Client: My target is the bacterial RNA-binding protein KhpA: MVTMEEELIAYIARALVDRPGEVTVTKSPGEGLEILQLRVASEDVGKVIGKHGRIARALRTLLSASAHASQTRYALEIID

The starting nanobody is: QVQLVESGGGLVQAGDSLRLSCAASGLTSSITAMGWFRQAPGREREFVASIKRSGGTTYGTDSVKGRFAISRDNAKNTMYLQMNSLKPEDTAVYYCAAVDIPDDGPINLYWGQGTQVTVSS

The two are predicted to dock like this:
């Protein structure tokens, strides 16, 4: 079952990238939290990180707000 | 202020069609995507379909693909979801969503209030 947080990250990533069909988000356990692994086409990595990391930080902030409601802590890893 | 208003939900029988609409106001970003999520009782909200301002579309699952079609009228700031061959498992509250990605500032995610779709067997 895919969580709402996974689907939100994928939705936003697809809006940012040139190859939305190559976007995937998977979840794995981490140390006291869940790790969301965002995969995009290698040429799109810069679009989900953003200049000076702006987009990656925004995605992490959005996850922190969602985690309060879901009572689950998430970390985001961007993987090419 | 961004507002998303869904319409078109209702009670139908399996095999029927419905067309959902989402009227948007207040979206100002040059990078905007709109989409549909749905939430069945006791389940998490799941992605159904999305469409970029440029027209690019994405669908959530294979069971939705081929039965549902998303479209967008940029002049009216309205998004549609045509739902054909409806099945009882499509029963859910359908939410319009919009993501607004300004050049400077936070990513904003907006939700409508939802419209109920009920498909009886």
């Amino acid at each position: 079952m895919v969580t709402m947080e996974e689907e939100l990250i994928a939705y936003i990533a697809r809006a940012l990238v040139d190859r939305p069909g190559e976007v995937t988000v998977t979840k794995s356990p981490g140390e006291g939290l869940e790790i969301l692994q965002l995969r995009v086409a290698s040429e799109d990595v810069g679009k989900v990180i953003g200049k000076h990391g702006r987009i990656a930080r925004a995605l992490r902030t959005l996850l922190s707000a969602s985690a309060h409601a879901s009572q689950t802590r998430y970390a985001l890893e961007i993987i090419d | 202020q961004v507002q998303l208003v869904e319409s078109g939900g209702g009670l139908v029988q399996a095999g029927d069609s419905l067309r959902l609409s989402c009227a948007a106001s207040g979206l100002t970003s040059s990078i905007t995507a709109m989409g549909w999520f749905r939430q069945a009782p006791g389940r998490e909200r799941e992605f159904v379909a999305s469409i970029k301002r440029s027209g690019g579309t994405t669908y959530g699952t294979d069971s939705v693909k081929g039965r549902f079609a998303i479209s967008r009228d940029n002049a009216k700031n309205t998004m549609y979801l045509q739902m054909n061959s409806l099945k009882p498992e499509d029963t859910a509250v359908y939410y319009c969503a919009a993501v607004d990605i300004p050049d400077d500032g936070p990513i904003n995610l907006y939700w409508g209030q939802g419209t109920q779709v009920t498909v009886s067997s």

Where do they meet?

Consultant: On a mostly helical site, with each chain numbered sequentially. The binder's framework covers target Met4 and Leu8, several binder residues surround target Tyr11, CDR2 reaches target Arg14 and Val17, and CDR3 lies along target Arg54 to Leu59. Every structure and outcome here is a computer prediction, with no experiment behind it.

Client: I'll name binder swaps, each made in the parent sequence, the best design so far. What about G35A, D104E and G105L?

Consultant: Gly35 and Gly105 make backbone hydrogen bonds to target Tyr11 and Arg54 respectively, and Asp104 grazes that arginine. This mutant is predicted to be very harmful. No reliable complex emerges; crowding where the glycines were is one possible cause.

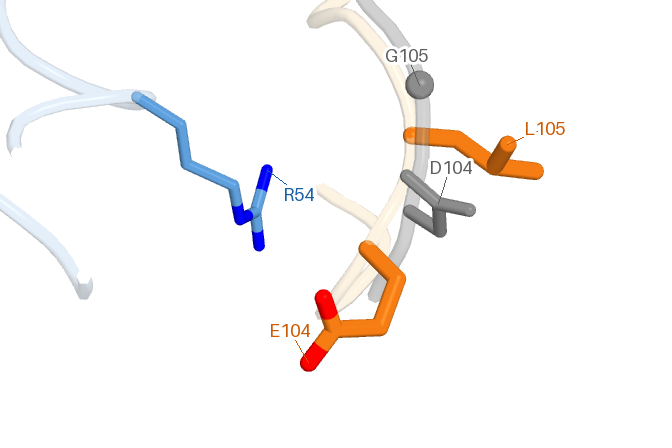
G105L and D104E beside target Arg54, with old side chains gray, new ones orange and target residues blue. The close-ups each come from a single predicted structure, whose polar contacts are dashed; the text goes by what most predictions agree on, which may be fewer bonds.

Client: And G35D, A97V and G105E?

Consultant: Both glycines are replaced again, along with Ala97, which rests on target Tyr11 and bonds to it through the backbone. The set is predicted to be very harmful. Its placement is uncertain, perhaps because there is little room for charge or bulk beside that ring.

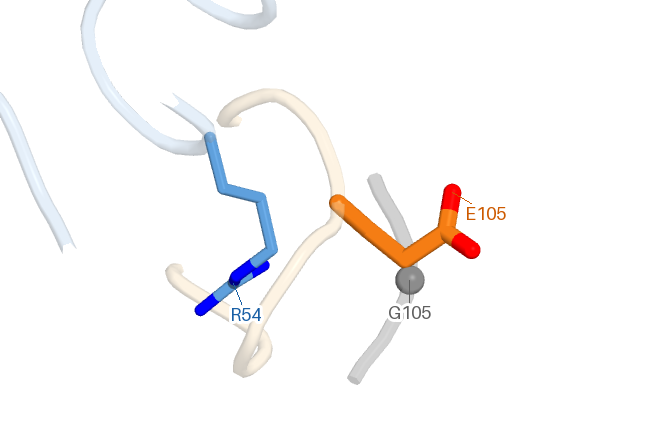
G105E laid onto the parent's pose, with target Arg54.

Client: How about V99I, P102L and D103R?

Consultant: Val99 touches target Tyr11 and Ile12, while the other two bond through their backbones to target Arg54. These swaps are predicted to be harmful. Those contacts survive, but binder Ala33 loses its bond to target Tyr11, and the added positive charge may repel target Arg54.

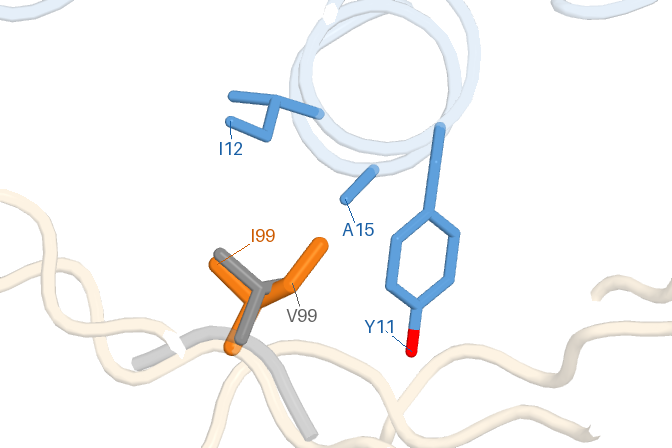
V99I with target Tyr11, Ile12 and Ala15.

Client: V99W, D104W and L109G?

Consultant: Val99 and Leu109 cover target Leu8, Tyr11 and Ile12 between them, and Asp104 skims target Arg54. The combination is predicted to be severely harmful. No dependable pose remains, possibly because two large rings intrude while a hydrophobic contact disappears.

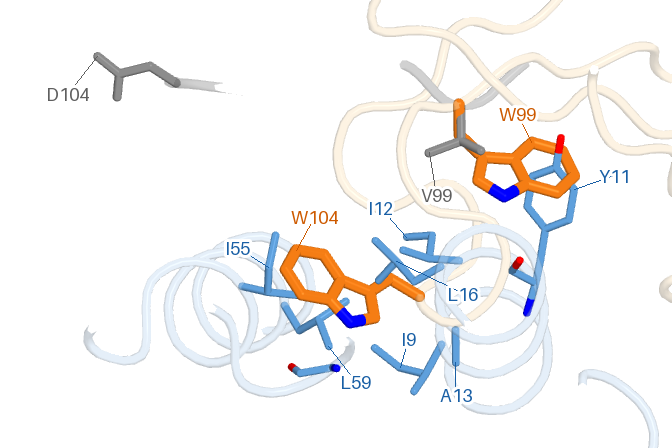
D104W and V99W laid onto the parent's pose, with target residues including Tyr11, Ile12, Leu16 and Ile55.

Client: What of I31M, A98F and L109W?

Consultant: Ile31 brushes target Ala15, Ala98 brushes target Tyr11, and Leu109 lies against target Leu8 and Tyr11. This mutant is predicted to be harmful. Binder Trp109 meets target Leu62 instead, and Met31 has no stable partner. Losing the leucine's fit may matter, though no swap is isolated.

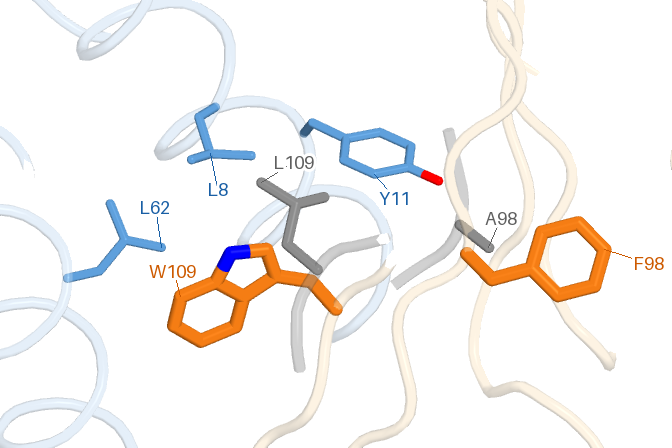
L109W and A98F with target Leu8, Tyr11 and Leu62.

Client: And A33S, K52R and S54R?

Consultant: Ala33's backbone bonds to target Tyr11, Lys52 bonds to the backbone of target Arg14 and Val17, and Ser54 has no regular partner. Together the swaps are predicted to be helpful, and this becomes the parent sequence. Binder Ser33 adds packing against target Tyr11, Arg52 keeps the Val17 bond and reaches target Pro20, and binder Arg54 grazes target Leu16 and Val17. Any of these could contribute.

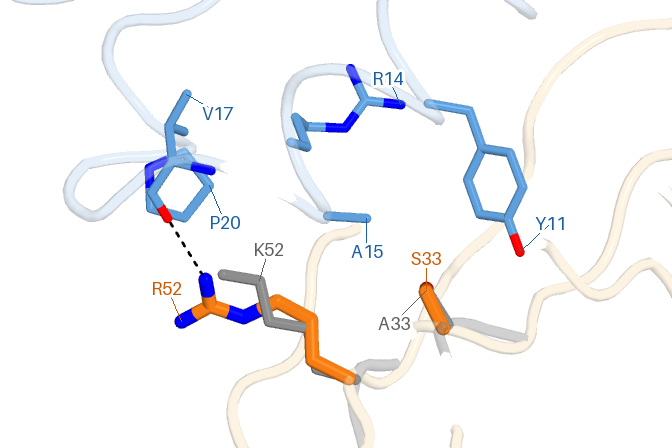
K52R and A33S with target Tyr11, Arg14, Ala15, Val17 and Pro20.

Client: G35D, R54F and I107T?

Consultant: Gly35 just reaches target Tyr11, binder Arg54 skims target Leu16 and Val17, and Ile107 sits against target Ile55 and Ala58. The mutant is predicted to be very harmful. It has no credible pose; polar groups probably suit these hydrophobic surroundings poorly.

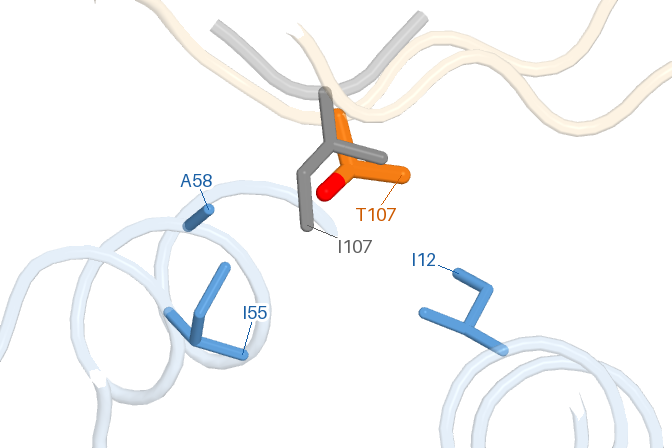
I107T laid onto the parent's pose, with target Ile12, Ile55 and Ala58.

Client: How about G35T, V99I and P102R?

Consultant: Gly35 and Val99 adjoin target Tyr11, and Pro102's backbone bonds to target Arg54. This set is also predicted to be very harmful. As with every mutant replacing Gly35, the pose is unreliable, suggesting a side chain fits badly there, although other swaps always accompany it.

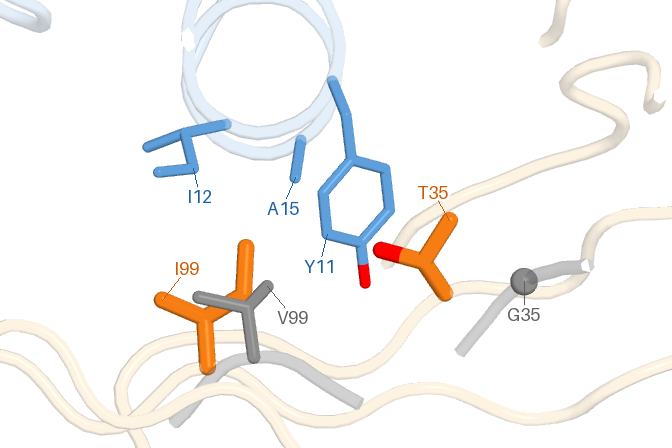
V99I and G35T with target Tyr11, Ile12 and Ala15.

Client: S33W alone?

Consultant: Ser33 nestles against target Tyr11 and makes a backbone bond to it. Tryptophan is predicted to be severely harmful. The binder finds no convincing position, probably because the ring is too large for this spot.

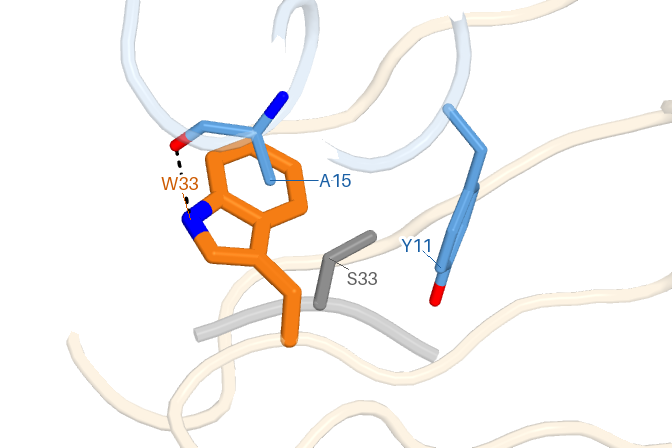
S33W with target Tyr11 and Ala15.

Client: And G105D?

Consultant: Gly105 bonds through its backbone to target Arg54. The swap is predicted to be harmless but no improvement, so it is not kept. The bond persists, presumably because it needs no particular side chain.

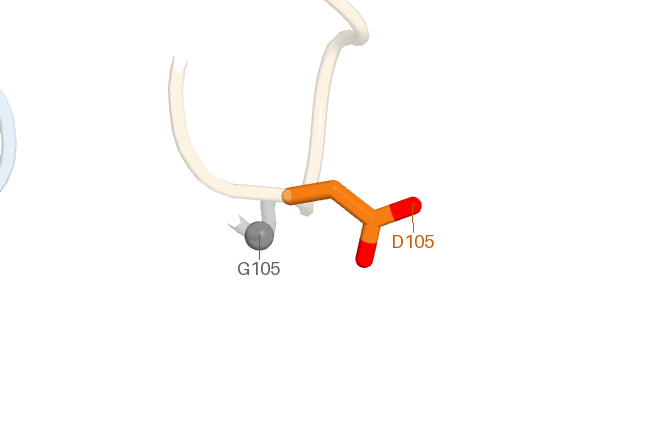
G105D, with no target residue close enough to draw.

Client: What about T32S, S33A and G105D?

Consultant: Thr32 touches target Ala15, Ser33 holds target Tyr11, and Gly105 bonds to target Arg54. Combined, they are predicted to be very harmful swaps. Both CDR1 positions retain only faint contact. Since G105D alone is neutral, that loosening is the likelier cause.

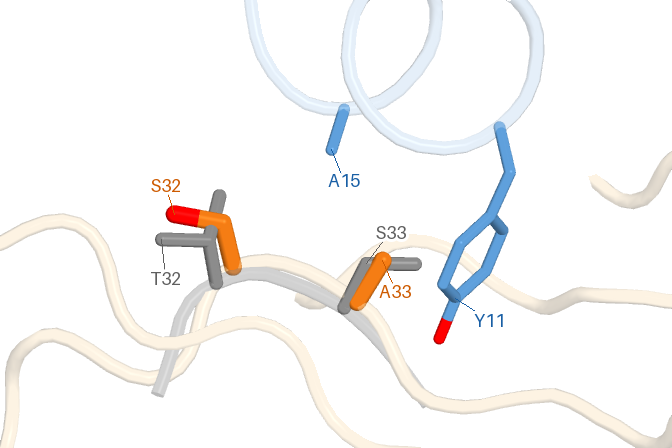
S33A and T32S with target Tyr11 and Ala15.

Client: S33R, A98V and I107M?

Consultant: Ser33 and, faintly, Ala98 meet target Tyr11, while Ile107 meets target Ile55 and Ala58. The mutant is predicted to be very harmful. Binder Arg33 adds target Ala15, and Met107 trades target Ile55 for Ile12 and Leu59. Longer side chains may distort the fit, but the contacts give no clear explanation.

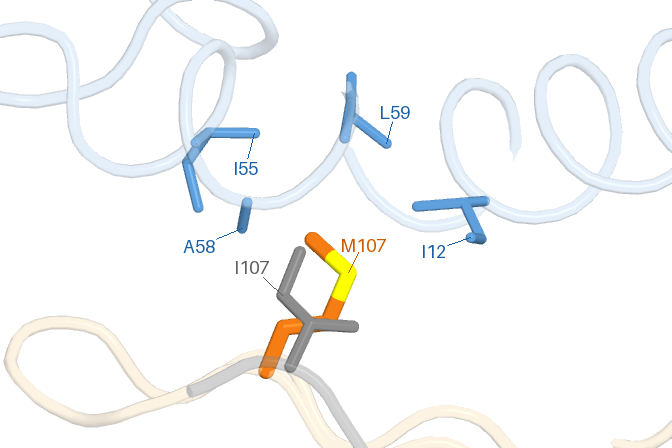
I107M with target Ile12, Ile55, Ala58 and Leu59.

Client: T32N, S33I and D103S?

Consultant: The old residues contact target Ala15, Tyr11 and Arg54 respectively. Replacing them is predicted to be very harmful. Binder Ser103 keeps its backbone bond, but Ile33 loses the one to target Tyr11 and Asn32 scarcely reaches target Ala15, again suggesting trouble in CDR1.

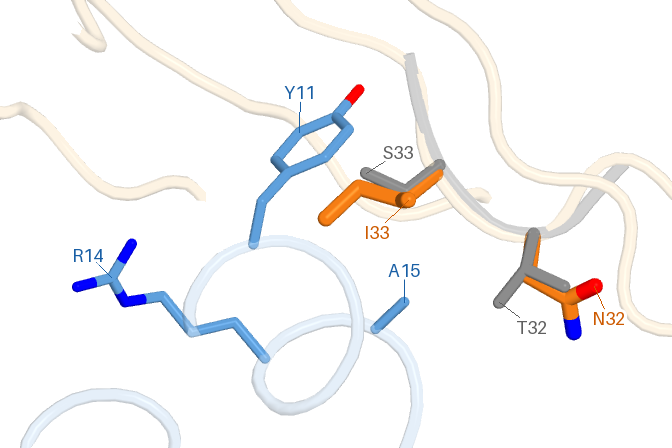
S33I and T32N with target Tyr11, Arg14 and Ala15.

Client: What does D103E do?

Consultant: Asp103 uses its backbone to bond with target Arg54. Glutamate is predicted to be harmless, and the parent sequence stays. Both bond and charge are preserved, which likely explains the tie.

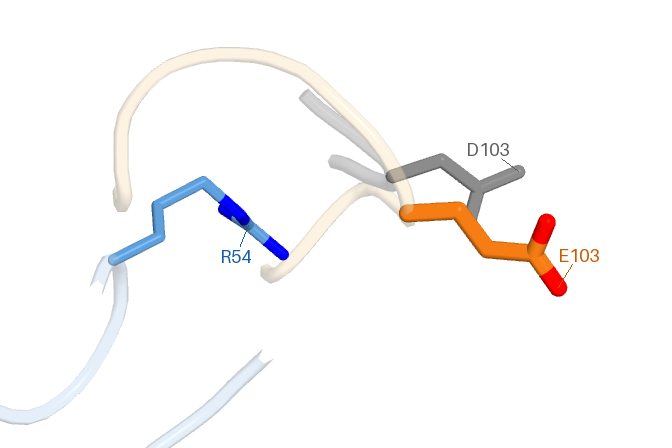
D103E with target Arg54.

Client: And P106I?

Consultant: Pro106 has no lasting contact with the target. The swap is predicted to be helpful and joins the parent sequence. Ile106 has none either, but neighbouring Ile107 gains target Ile12 and Leu59, while Gly105 loses its bond to target Arg54. Removing the rigid proline may let CDR3 settle onto the hydrophobic patch.

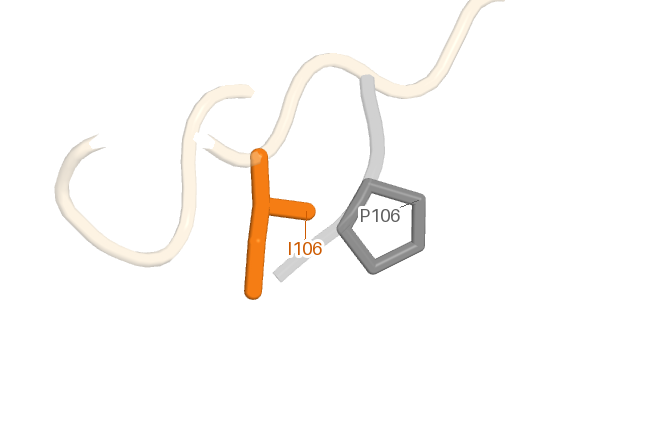
P106I, with no target residue near enough to show.

Client: R52N?

Consultant: Arg52 bonds to the backbone of target Arg14 and Val17 and leans on target Pro20. Asparagine is predicted to be very harmful. It keeps none of these contacts, probably being too short to reach.

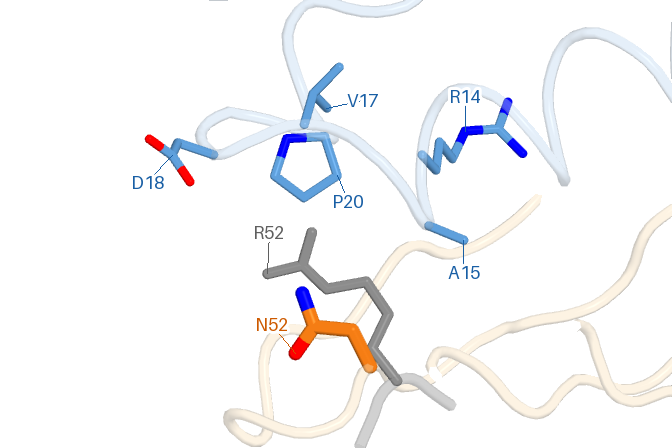
R52N with target Arg14, Ala15, Val17, Asp18 and Pro20.

Client: How about D104S?

Consultant: Asp104 only brushes target Lys51 and Arg54. This swap is predicted to be very harmful. Serine grazes just the arginine. So small a contact change explains little, but losing a negative charge near two positive residues might.

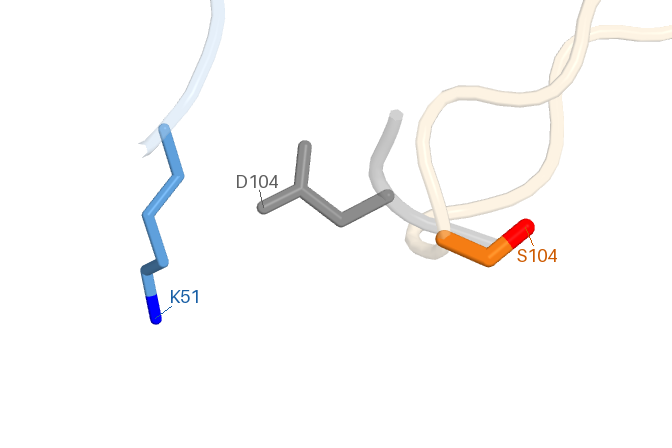
D104S with target Lys51.

Client: T32D, I101F and G105S?

Consultant: Thr32 skims target Ala15, Ile101 rests on target Leu16, and Gly105 lightly meets target Arg54, Ile55 and Ala58. The mutant is predicted to be helpful and becomes the parent sequence. Binder Phe101 spans target Ile12, Ala15 and Leu16, Ser105 presses against target Arg54, and Asp32 remains marginal. Closer packing may help, but the swaps are not separated.

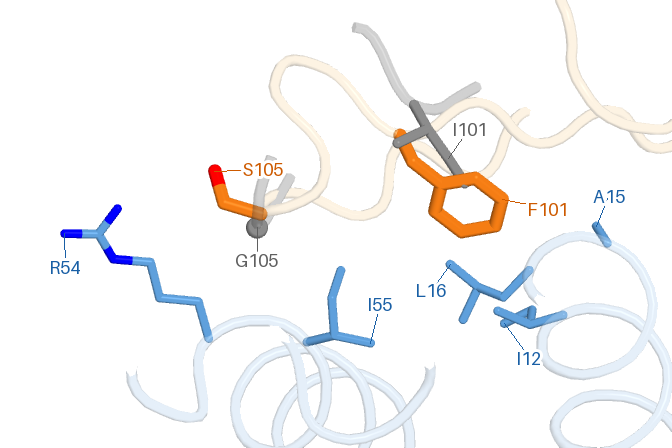
I101F and G105S with target Ile12, Ala15, Leu16, Arg54 and Ile55.

Client: And F101I?

Consultant: Phe101 covers target Ile12, Ala15 and Leu16. Reverting is predicted to be harmless, with no gain, so phenylalanine stays. Isoleucine keeps the latter two contacts, which seem sufficient. The preceding improvement therefore probably owes more to T32D, G105S or both.

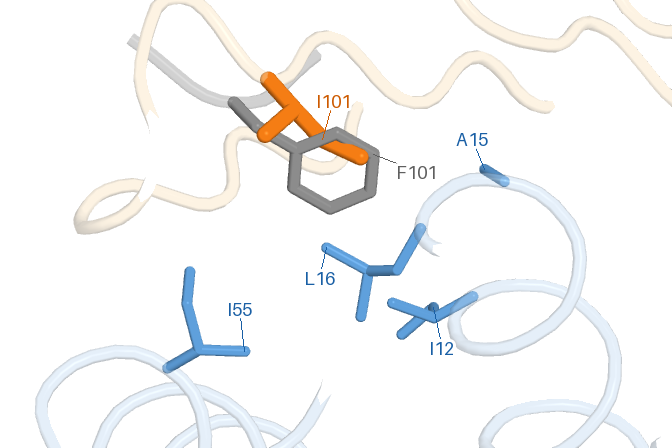
F101I with target Ile12, Ala15, Leu16 and Ile55.

Client: Which design is best overall?

Consultant: The one carrying T32D, A33S, K52R, S54R, I101F, G105S and P106I. It is predicted to be far better than the start, with a confidently modelled interface: QVQLVESGGGLVQAGDSLRLSCAASGLTSSIDSMGWFRQAPGREREFVASIRRRGGTTYGTDSVKGRFAISRDNAKNTMYLQMNSLKPEDTAVYYCAAVDFPDDSIINLYWGQGTQVTVSS

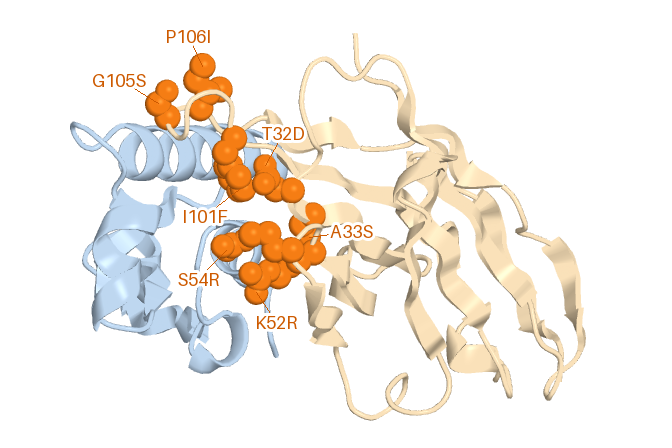
The final complex, with the target pale blue, the binder pale orange and side chains changed from the start as orange spheres.

Client: So what does this target want from a binder?

Consultant: The predictions favor small residues around target Tyr11, namely binder Ser33 and probably Gly35, alongside hydrophobic Phe37, Ala97 and Val99. Binder Leu109 and Trp111 cover target Leu8 and Met4. Binder Ile107 fills the patch around target Ile12, Ile55 and Leu59, with isoleucine preferred to proline at 106, and either phenylalanine or isoleucine serves at 101.

At the edges, they favor a long hydrogen-bond donor at binder position 52 and aspartate at 104, near target Lys51 and Arg54. The binder's own Arg54 makes a salt bridge with target Asp18 in the final model. They argue against bulk at 33, shortening 52 or neutralizing 104 and, less certainly because those swaps come in groups, against replacing binder Gly35, Ile107 or Leu109.